Designing a minibinder against OsmC

The surface this binder covers is a patch of helices and an adjoining loop, where lysines and arginines lie among hydrophobic and acidic side chains. It belongs to the target, osmotically inducible protein OsmC from Bacteroidota. Nothing here is measured in an assay: the structures and all effects on binding are a model's predictions.

The target sequence, possibly one domain of the protein: MSHIVTTSYNLGMSFTSHIDSHTLQMESSVPGNDSPGAPSPKKLMLASLTGCTGVDIVSILEKMKVSFSDFTITAIADLSASHPQIYNRVKLEYRIKIDEAERPRMERAMKLSEEKYCGVMAMFKAFATIETHLEIVPQ

The starting binder, 68 residues with three helices: RNFSSAAEREAYERAFEELLDLYDELKARGLVSPEVLRTFDAQVMGDGREDDRIEERVAALRRALDAN

The predicted pose of the binder on its target:
Amino acid sequence: MSHIVTTSYNLGMSFTSHIDSHTLQMESSVPGNDSPGAPSPKKLMLASLTGCTGVDIVSILEKMKVSFSDFTITAIADLSASHPQIYNRVKLEYRIKIDEAERPRMERAMKLSEEKYCGVMAMFKAFATIETHLEIVPQ
Amino acid sequence: RNFSSAAEREAYERAFEELLDLYDELKARGLVSPEVLRTFDAQVMGDGREDDRIEERVAALRRALDAN
């Protein structure tokens, strides 16, 4: 089974990707256009990473019967100094509203996603150092 | 699957933690067979309609650990 994404050129540095029944806009900054109307292609890799591990963690917490709310994941990534510039270090900051007693379950869910289930995480680990941090917001 | 009592919920939660601990131990000892892997993944990421098989799955991992 193959996944198919078709990316169509629009105008300037703007593209539209077609993914199943959905579309996604992207646009690169260039001299003379410092306010692009859509996120840059490379930064969408970070959105994919946070989304993939986020889906895993939600699924696992539901299986663990952990109630939660206000779940966010922020990726902060550094670029290598030379071309091609790649993300070589990514810090993932997980923030979630759960009972503090559930911290060990949250940490296990994060570990399971990072080390076993998240395919995007596995791909990132082939070229980047990943650091993770958890902030629990009291219920 | 919703639980019919608080005791049933607590038993499920304890079994889930035991499943995770058994898997970690099997992994640390290099004893994760394809059968152990399938059993673990079914509970952790599988269809929730079979979550009531958790005690059976814990017993399977425990047997794998004890049979070494």
């Amino acid at each position: 089974m193959s996944h198919i994404v078709t990316t169509s050129y629009n105008l300037g540095m703007s593209f539209t990707s077609h993914i199943d029944s959905h579309t996604l806009q992207m646009e690169s900054s260039v001299p003379g256009n410092d306010s692009p109307g859509a996120p840059s292609p490379k930064k969408l890799m970070l959105a994919s990473l946070t989304g993939c591990t986020g889906v895993d963690i939600v699924s696992i917490l539901e299986k663990m019967k952990v109630s939660f709310s206000d779940f966010t994941i922020t990726a902060i990534a550094d670029l290598s100094a030379s071309h091609p510039q790649i993300y070589n270090r990514v810090k993932l900051e997980y923030r979630i509203k759960i009972d503090e007693a559930e911290r060990p379950r949250m940490e296990r869910a994060m570990k399971l996603s990072e080390e076993k289930y998240c395919g995007v995480m596995a791909m990132f680990k082939a070229f980047a150092t990943i650091e993770t941090h958890l902030e629990i917001v009291p219920q | 699957r919703n639980f019919s009592s608080a005791a049933e919920r607590e038993a499920y939660e304890r079994a889930f933690e035991e499943l995770l601990d058994l898997y970690d131990e099997l992994k640390a000892r290099g004893l994760v067979s394809p059968e152990v892997l399938r059993t673990f993944d079914a509970q952790v990421m599988g269809d929730g309609r079979e979550d009531d098989r958790i005690e059976e799955r814990v017993a399977a991992l425990r047997r794998a650990l004890d049979a070494n």

Each trial makes replacements in the best design so far, and they carry forward only if the variant comes out ahead.

Problem 1. In the binder's first helix, Glu17 forms a salt bridge with target Arg105. What comes of changing glutamate 17 to aspartate?

Solution. The variant comes out ahead in the prediction, and Asp17 is kept. The salt bridge persists, so the shorter acid may hold it with less flexibility to give up. Elsewhere, target Lys63 gains a hydrogen bond from the backbone of binder Asp47 and loses its packing with binder Asp51.

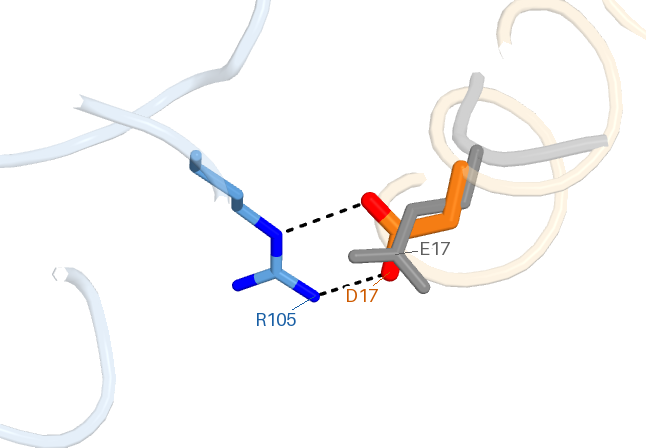
Glutamate 17 to aspartate beside target Arg105, with the old side chain gray, the new one orange and the target blue. The close-ups each come from a single predicted structure, whose polar contacts are dashed; a bond that most other predictions lack is treated as absent in the text.

Problem 2. Binder Asp17 pairs with target Arg105, binder Leu20 lies against target Arg108, and binder Val44 against target Ile60 and Tyr117. What if we change aspartate 17 to glutamate, leucine 20 to alanine and valine 44 to isoleucine?

Solution. A much weaker binder is expected. The new residues keep the same partners, though binder Met45 leaves target Ile60. Side-chain size may matter here, but no single replacement can be blamed.

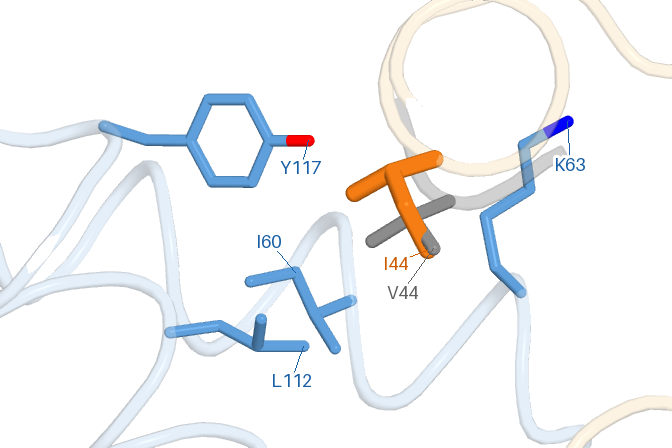
Valine 44 to isoleucine among target Ile60, Lys63, Leu112 and Tyr117.

Problem 3. Binder Phe16 rests on target Lys63 and Met64, next to binder Asp17 and its salt bridge. How does the design fare with phenylalanine 16 to valine and aspartate 17 to proline?

Solution. It falls far behind in the prediction, and no reliable bound arrangement emerges. Valine offers less surface, while proline removes a charge and tends to break helices; either could contribute.

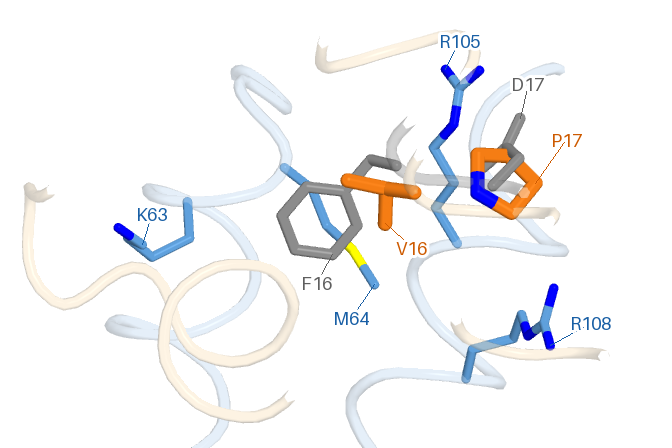
Phenylalanine 16 to valine and aspartate 17 to proline, laid onto the earlier design's pose by target Lys63, Met64, Arg105 and Arg108.

Problem 4. Tyr12, in the binder's first helix, hydrogen bonds to the backbone of target Lys63 and leans on target Lys65. What does tyrosine 12 to methionine do?

Solution. This is expected to be a far weaker binder. Met12 finds no lasting partner, and binder Phe3 and Arg9 lose contacts with target Lys65. The ring and hydroxyl probably anchor this end of the interface.

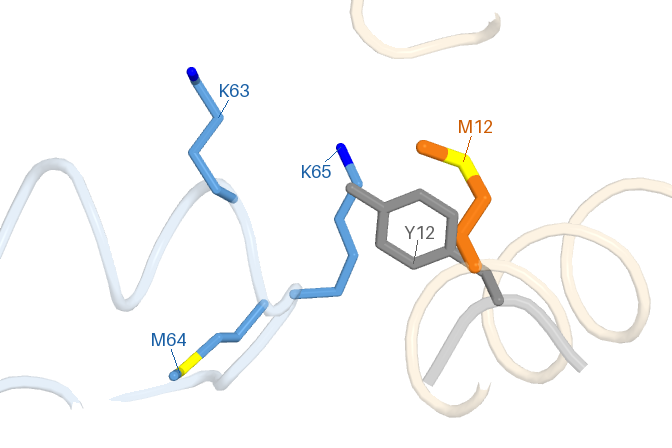
Tyrosine 12 to methionine near target Lys63, Met64 and Lys65.

Problem 5. Asp41, in the binder's second helix, forms a salt bridge with target Lys116 and hydrogen bonds to target Tyr117. What follows from aspartate 41 to glutamate?

Solution. The prediction puts it far behind. Glu41 keeps those contacts, but binder Tyr23 and Phe40 come off target Lys116, and binder Arg9 loses its hydrogen bond. The longer acid may disturb the packing around the lysine.

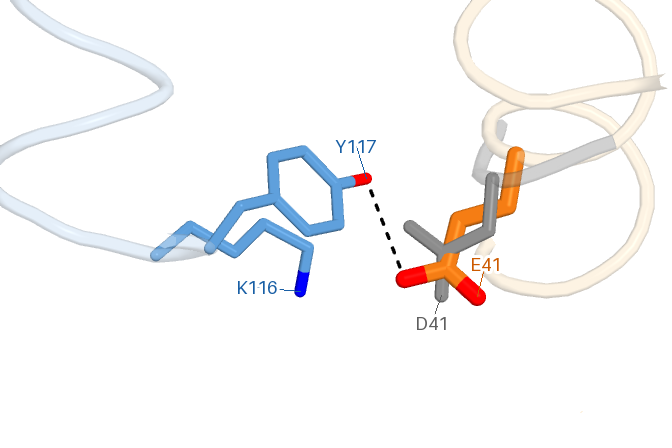
Aspartate 41 to glutamate with target Lys116 and Tyr117.

Problem 6. In the binder's third helix, Gly48 grazes target Lys63, and Asp51 forms salt bridges with target Lys63 and Lys65. What happens with glycine 48 to alanine and aspartate 51 to asparagine?

Solution. The pair comes out behind in the prediction. Ala48 remains peripheral, and Asn51 makes only a hydrogen bond to target Lys63. Losing the negative charge between the lysines is a likely cause, though it is not tested alone.

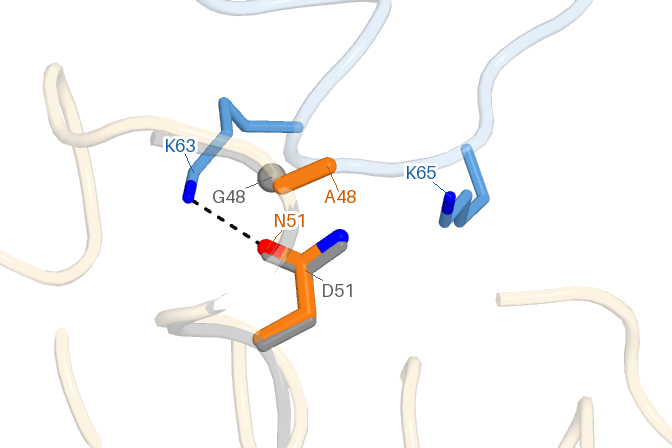
Aspartate 51 to asparagine and glycine 48 to alanine by target Lys63 and Lys65.

Problem 7. Binder Glu13 pairs with target Arg105 and sits close to target Glu102, while binder Leu37 brushes target Lys116. What is the effect of glutamate 13 to serine and leucine 37 to aspartate?

Solution. A stronger binder is expected, and both replacements carry forward. Ser13 only skims target Met64 and Arg105, while Asp37 gains a salt bridge with target Lys116. Relief of the repulsion between glutamates, the new charge pair, or both may explain the gain.

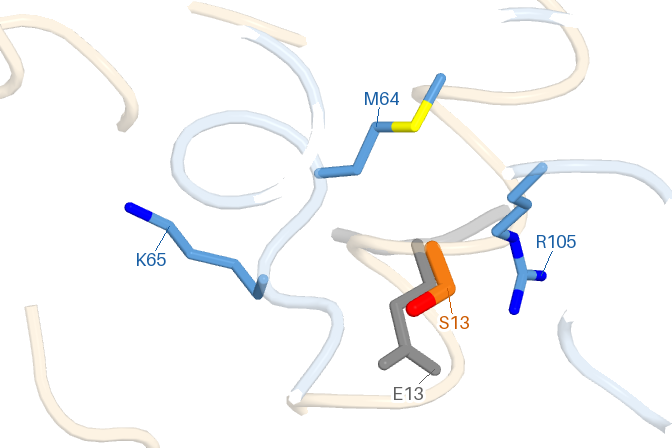
Glutamate 13 to serine near target Met64, Lys65 and Arg105.

Problem 8. Binder Tyr23 and Phe40 press against target Lys116, with Phe40 also on target Leu112, and binder Lys27 just reaches target Glu115. What about tyrosine 23 to aspartate, lysine 27 to phenylalanine and phenylalanine 40 to tryptophan?

Solution. This trial ends far behind in the prediction. The binder cannot be placed with confidence, so disrupted aromatic packing is only a guess at the cause.

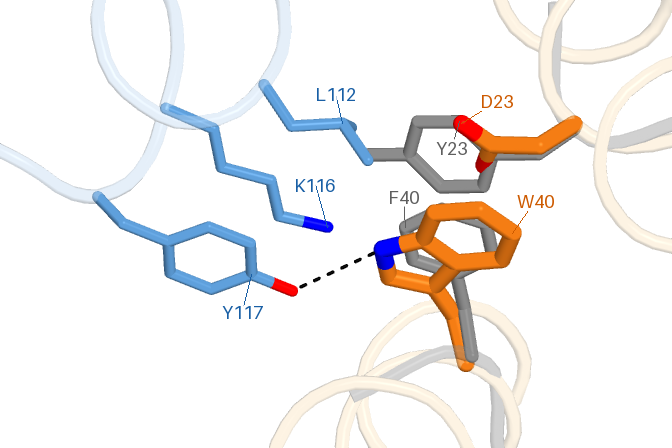
Phenylalanine 40 to tryptophan and tyrosine 23 to aspartate with target Leu112, Lys116 and Tyr117.

Problem 9. Binder Asp17 pairs with target Arg105, and binder Asp51 with target Lys63 and Lys65. Where do aspartate 17 to serine and aspartate 51 to serine leave the design?

Solution. It is expected to be a much weaker binder. Ser17 hardly reaches the arginine, and Ser51 has no stable contact. These basic sites appear to favor acids, though the two effects cannot be separated.

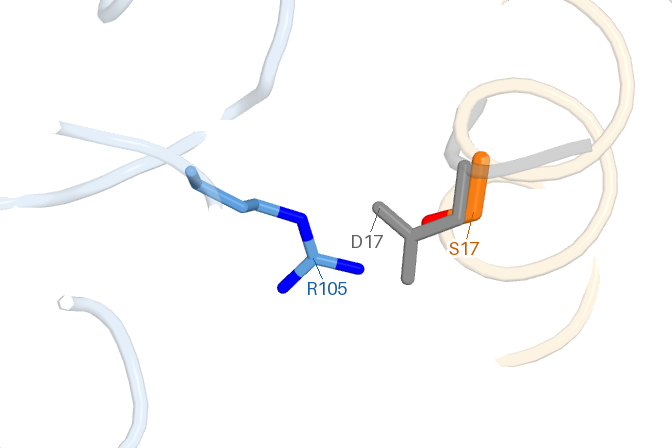
Aspartate 17 to serine beside target Arg105.

Problem 10. Binder Leu20 lies against target Arg108 and hydrogen bonds to it through its own backbone. How does leucine 20 to glutamate compare?

Solution. It comes out behind in the prediction. Glu20 keeps the packing and adds a salt bridge to the arginine, but loses the backbone bond. With binder Asp21 and Asp24 already pairing there, another acid may not repay the cost of shedding its water.

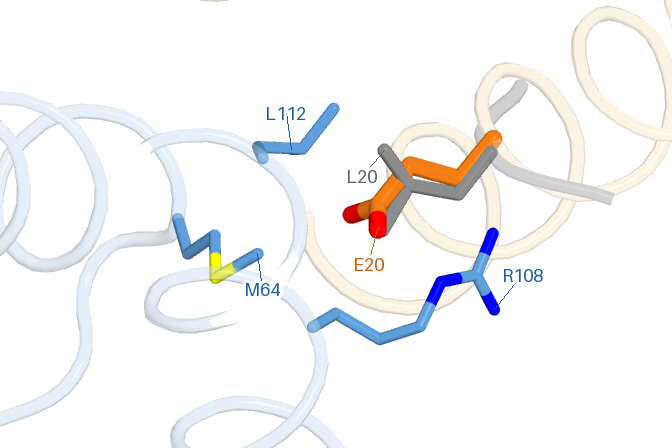
Leucine 20 to glutamate among target Met64, Arg108 and Leu112.

Problem 11. Binder Phe16 covers target Lys63 and Met64, binder Phe40 covers target Leu112 and Lys116, and the backbone of binder Gly46, in a loop, bonds to target Lys63. What results from phenylalanine 16 to arginine, phenylalanine 40 to methionine and glycine 46 to tryptophan?

Solution. The variant lands far behind in the prediction, without a dependable model of the complex. Lost rings, a positive charge near lysines and a stiffer loop are all possible reasons.

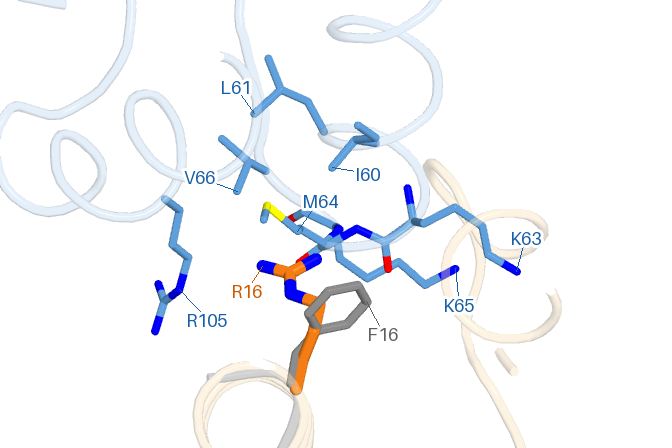
Phenylalanine 16 to arginine, laid onto the earlier design's pose near target Ile60, Lys63, Met64, Lys65 and Arg105.

Problem 12. Binder Asp41 still engages target Lys116 and Tyr117. What does aspartate 41 to valine bring?

Solution. A weaker binder is expected. Val41 has only glancing contact with either residue, although binder Tyr23 gains a hydrogen bond to the lysine. Taken with the glutamate trial, this suggests that both aspartate's charge and its short reach matter.

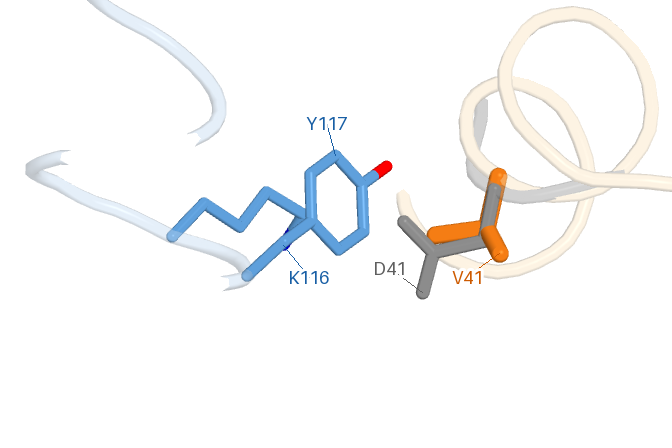
Aspartate 41 to valine with target Lys116 and Tyr117.

Problem 13. Binder Gln43 bonds through its backbone to target Lys63, while Arg53 and Ala60, in the binder's third helix, have no regular target partner. What happens with glutamine 43 to methionine, arginine 53 to lysine and alanine 60 to glutamate?

Solution. The prediction places this variant behind. Met43 keeps the backbone bond, but binder Met45 leaves target Ser59 and binder Gly46 loses its bond to target Lys63. The contacts give no clear explanation.

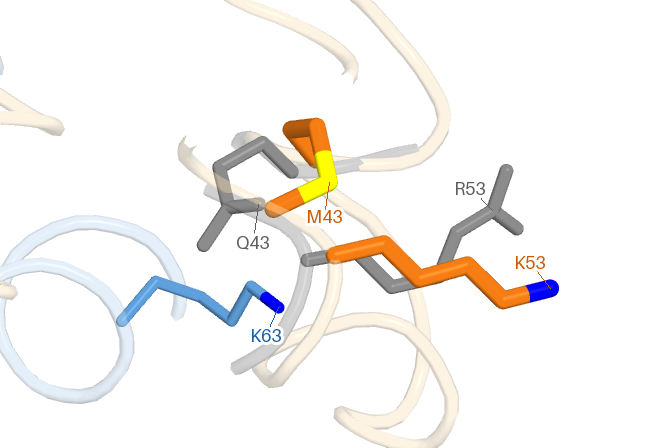
Glutamine 43 to methionine and arginine 53 to lysine with target Lys63.

Problem 14. Binder Asp21 pairs with target Arg108, and binder Phe40 sits on target Leu112 and Lys116. How do aspartate 21 to tyrosine and phenylalanine 40 to arginine turn out?

Solution. The result is expected to be a far weaker binder, and its position on the target is uncertain. Removing an acid and adding a base plausibly suits this positive surface poorly.

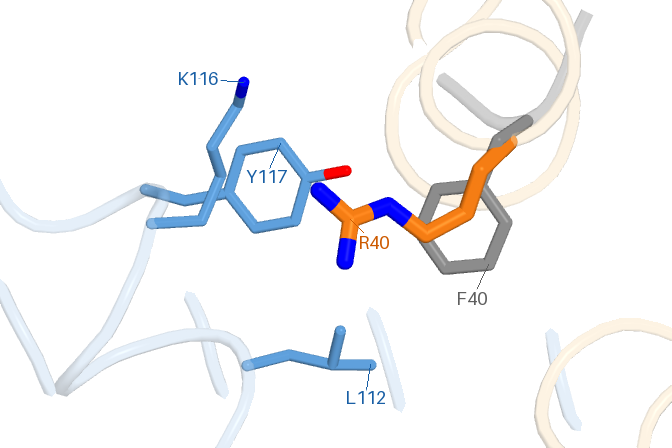
Phenylalanine 40 to arginine by target Leu112, Lys116 and Tyr117.

Problem 15. Binder Ser13 skims target Met64 and Arg105, while binder Glu55 and Arg57 make no lasting target contact. What comes of serine 13 to glutamine, glutamate 55 to aspartate and arginine 57 to asparagine?

Solution. The design comes out ahead in the prediction, and all three are kept. Gln13 hydrogen bonds to the backbone of target Met64 and Lys65 and lies against target Arg105, although binder Arg9 and Gly46 lose hydrogen bonds. A neutral amide may reach the backbone without repelling target Glu102, but the other replacements could also contribute.

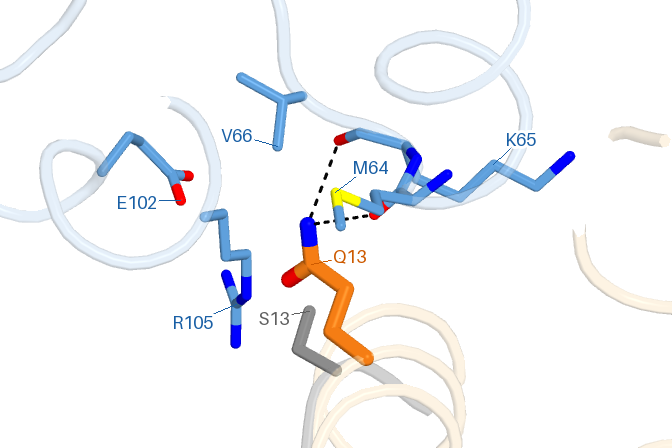
Serine 13 to glutamine among target Met64, Lys65, Val66, Glu102 and Arg105.

Problem 16. Binder Phe16 rests on target Lys63 and Met64, and binder Asp24 pairs with target Arg108. What follows from phenylalanine 16 to tyrosine and aspartate 24 to tryptophan?

Solution. The variant comes out about level in the prediction and is not kept. Tyr16 preserves the ring's contacts, while Trp24 trades the salt bridge for packing against target Lys111, Leu112 and Glu115. Gains and losses may cancel.

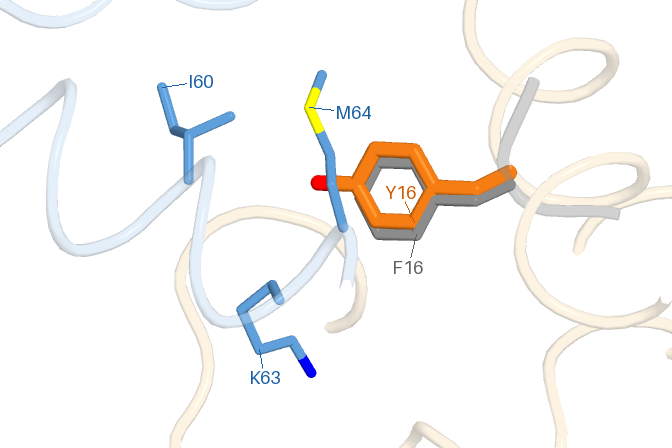
Phenylalanine 16 to tyrosine near target Ile60, Lys63 and Met64.

Problem 17. Binder Gln13 bonds to the backbone of target Met64 and Lys65, and binder Asp21 pairs with target Arg108. What about glutamine 13 to histidine and aspartate 21 to methionine?

Solution. A much weaker binder is expected. His13 keeps the bond to target Met64 but not to Lys65, and Met21 has no steady partner. Binder Leu20 also loses its backbone bond to target Arg108, so a looser hold on that arginine may be part of the cause.

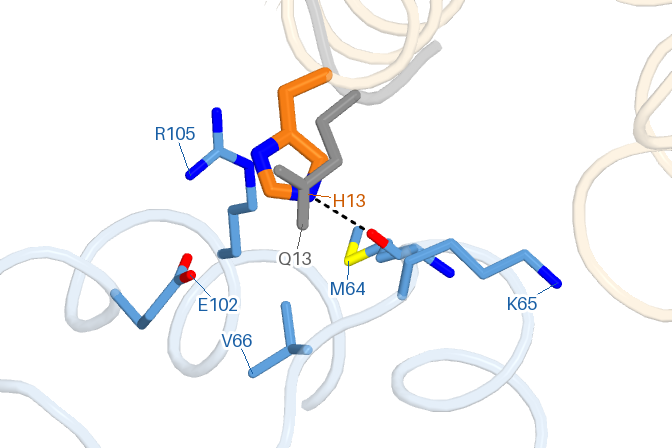
Glutamine 13 to histidine among target Met64, Lys65, Val66, Glu102 and Arg105.

Problem 18. Binder Phe16 contacts target Lys63 and Met64, binder Leu20 meets target Arg108, and binder Lys27 grazes target Glu115. What is the effect of phenylalanine 16 to leucine, leucine 20 to phenylalanine and lysine 27 to serine?

Solution. The variant falls far behind in the prediction. Phe20 spreads onto target Met64 and Leu112, Ser27 stays out of regular contact, and Leu16 retains only target Met64. Binder Gln43 and Asp47 lose backbone bonds to target Lys63 while binder Gly46 regains its own, suggesting that a ring at position 16 helps position that lysine.

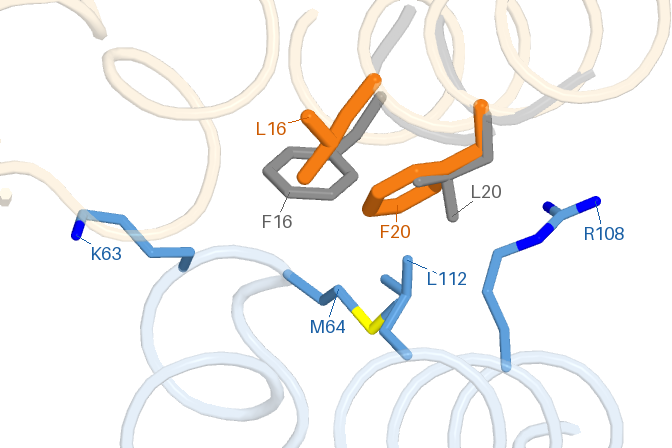
Leucine 20 to phenylalanine and phenylalanine 16 to leucine by target Lys63, Met64, Arg108 and Leu112.

The best design overall comes from trial 15 and carries Gln13, Asp17, Asp37, Asp55 and Asn57. It comes out far ahead of the start in the prediction, with a confidently modelled interface.

Its sequence: RNFSSAAEREAYQRAFDELLDLYDELKARGLVSPEVDRTFDAQVMGDGREDDRIDENVAALRRALDAN

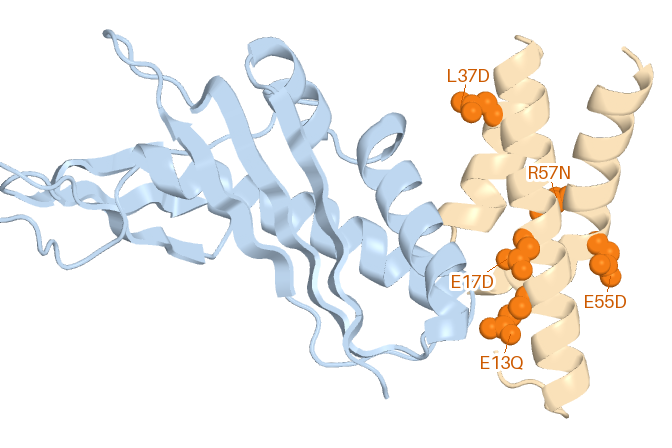
The final complex, with the target pale blue, the binder pale orange and the side chains that differ from the start as orange spheres.

The predictions favor a binder that meets this target's positive charges with acids: Asp17 for target Arg105, Asp21 for target Arg108, Asp37 and Asp41 for target Lys116, and Asp51 for target Lys63 and Lys65. Single replacements favor aspartate over glutamate at binder positions 17 and 41, tyrosine over methionine at 12, and leucine over glutamate at 20. The other preferences rest on combined replacements and are less certain.

Between the charges, the predictions favor an aromatic ring at binder position 16, binder Tyr23 and Phe40 against target Lys116, and binder Val44 and Met45 over target Ile60 and Tyr117. Neutral glutamine suits binder position 13, near target Glu102. They point away from removing these rings, placing arginine beside the target's lysines, putting proline in the first helix, or assuming that every added salt bridge helps.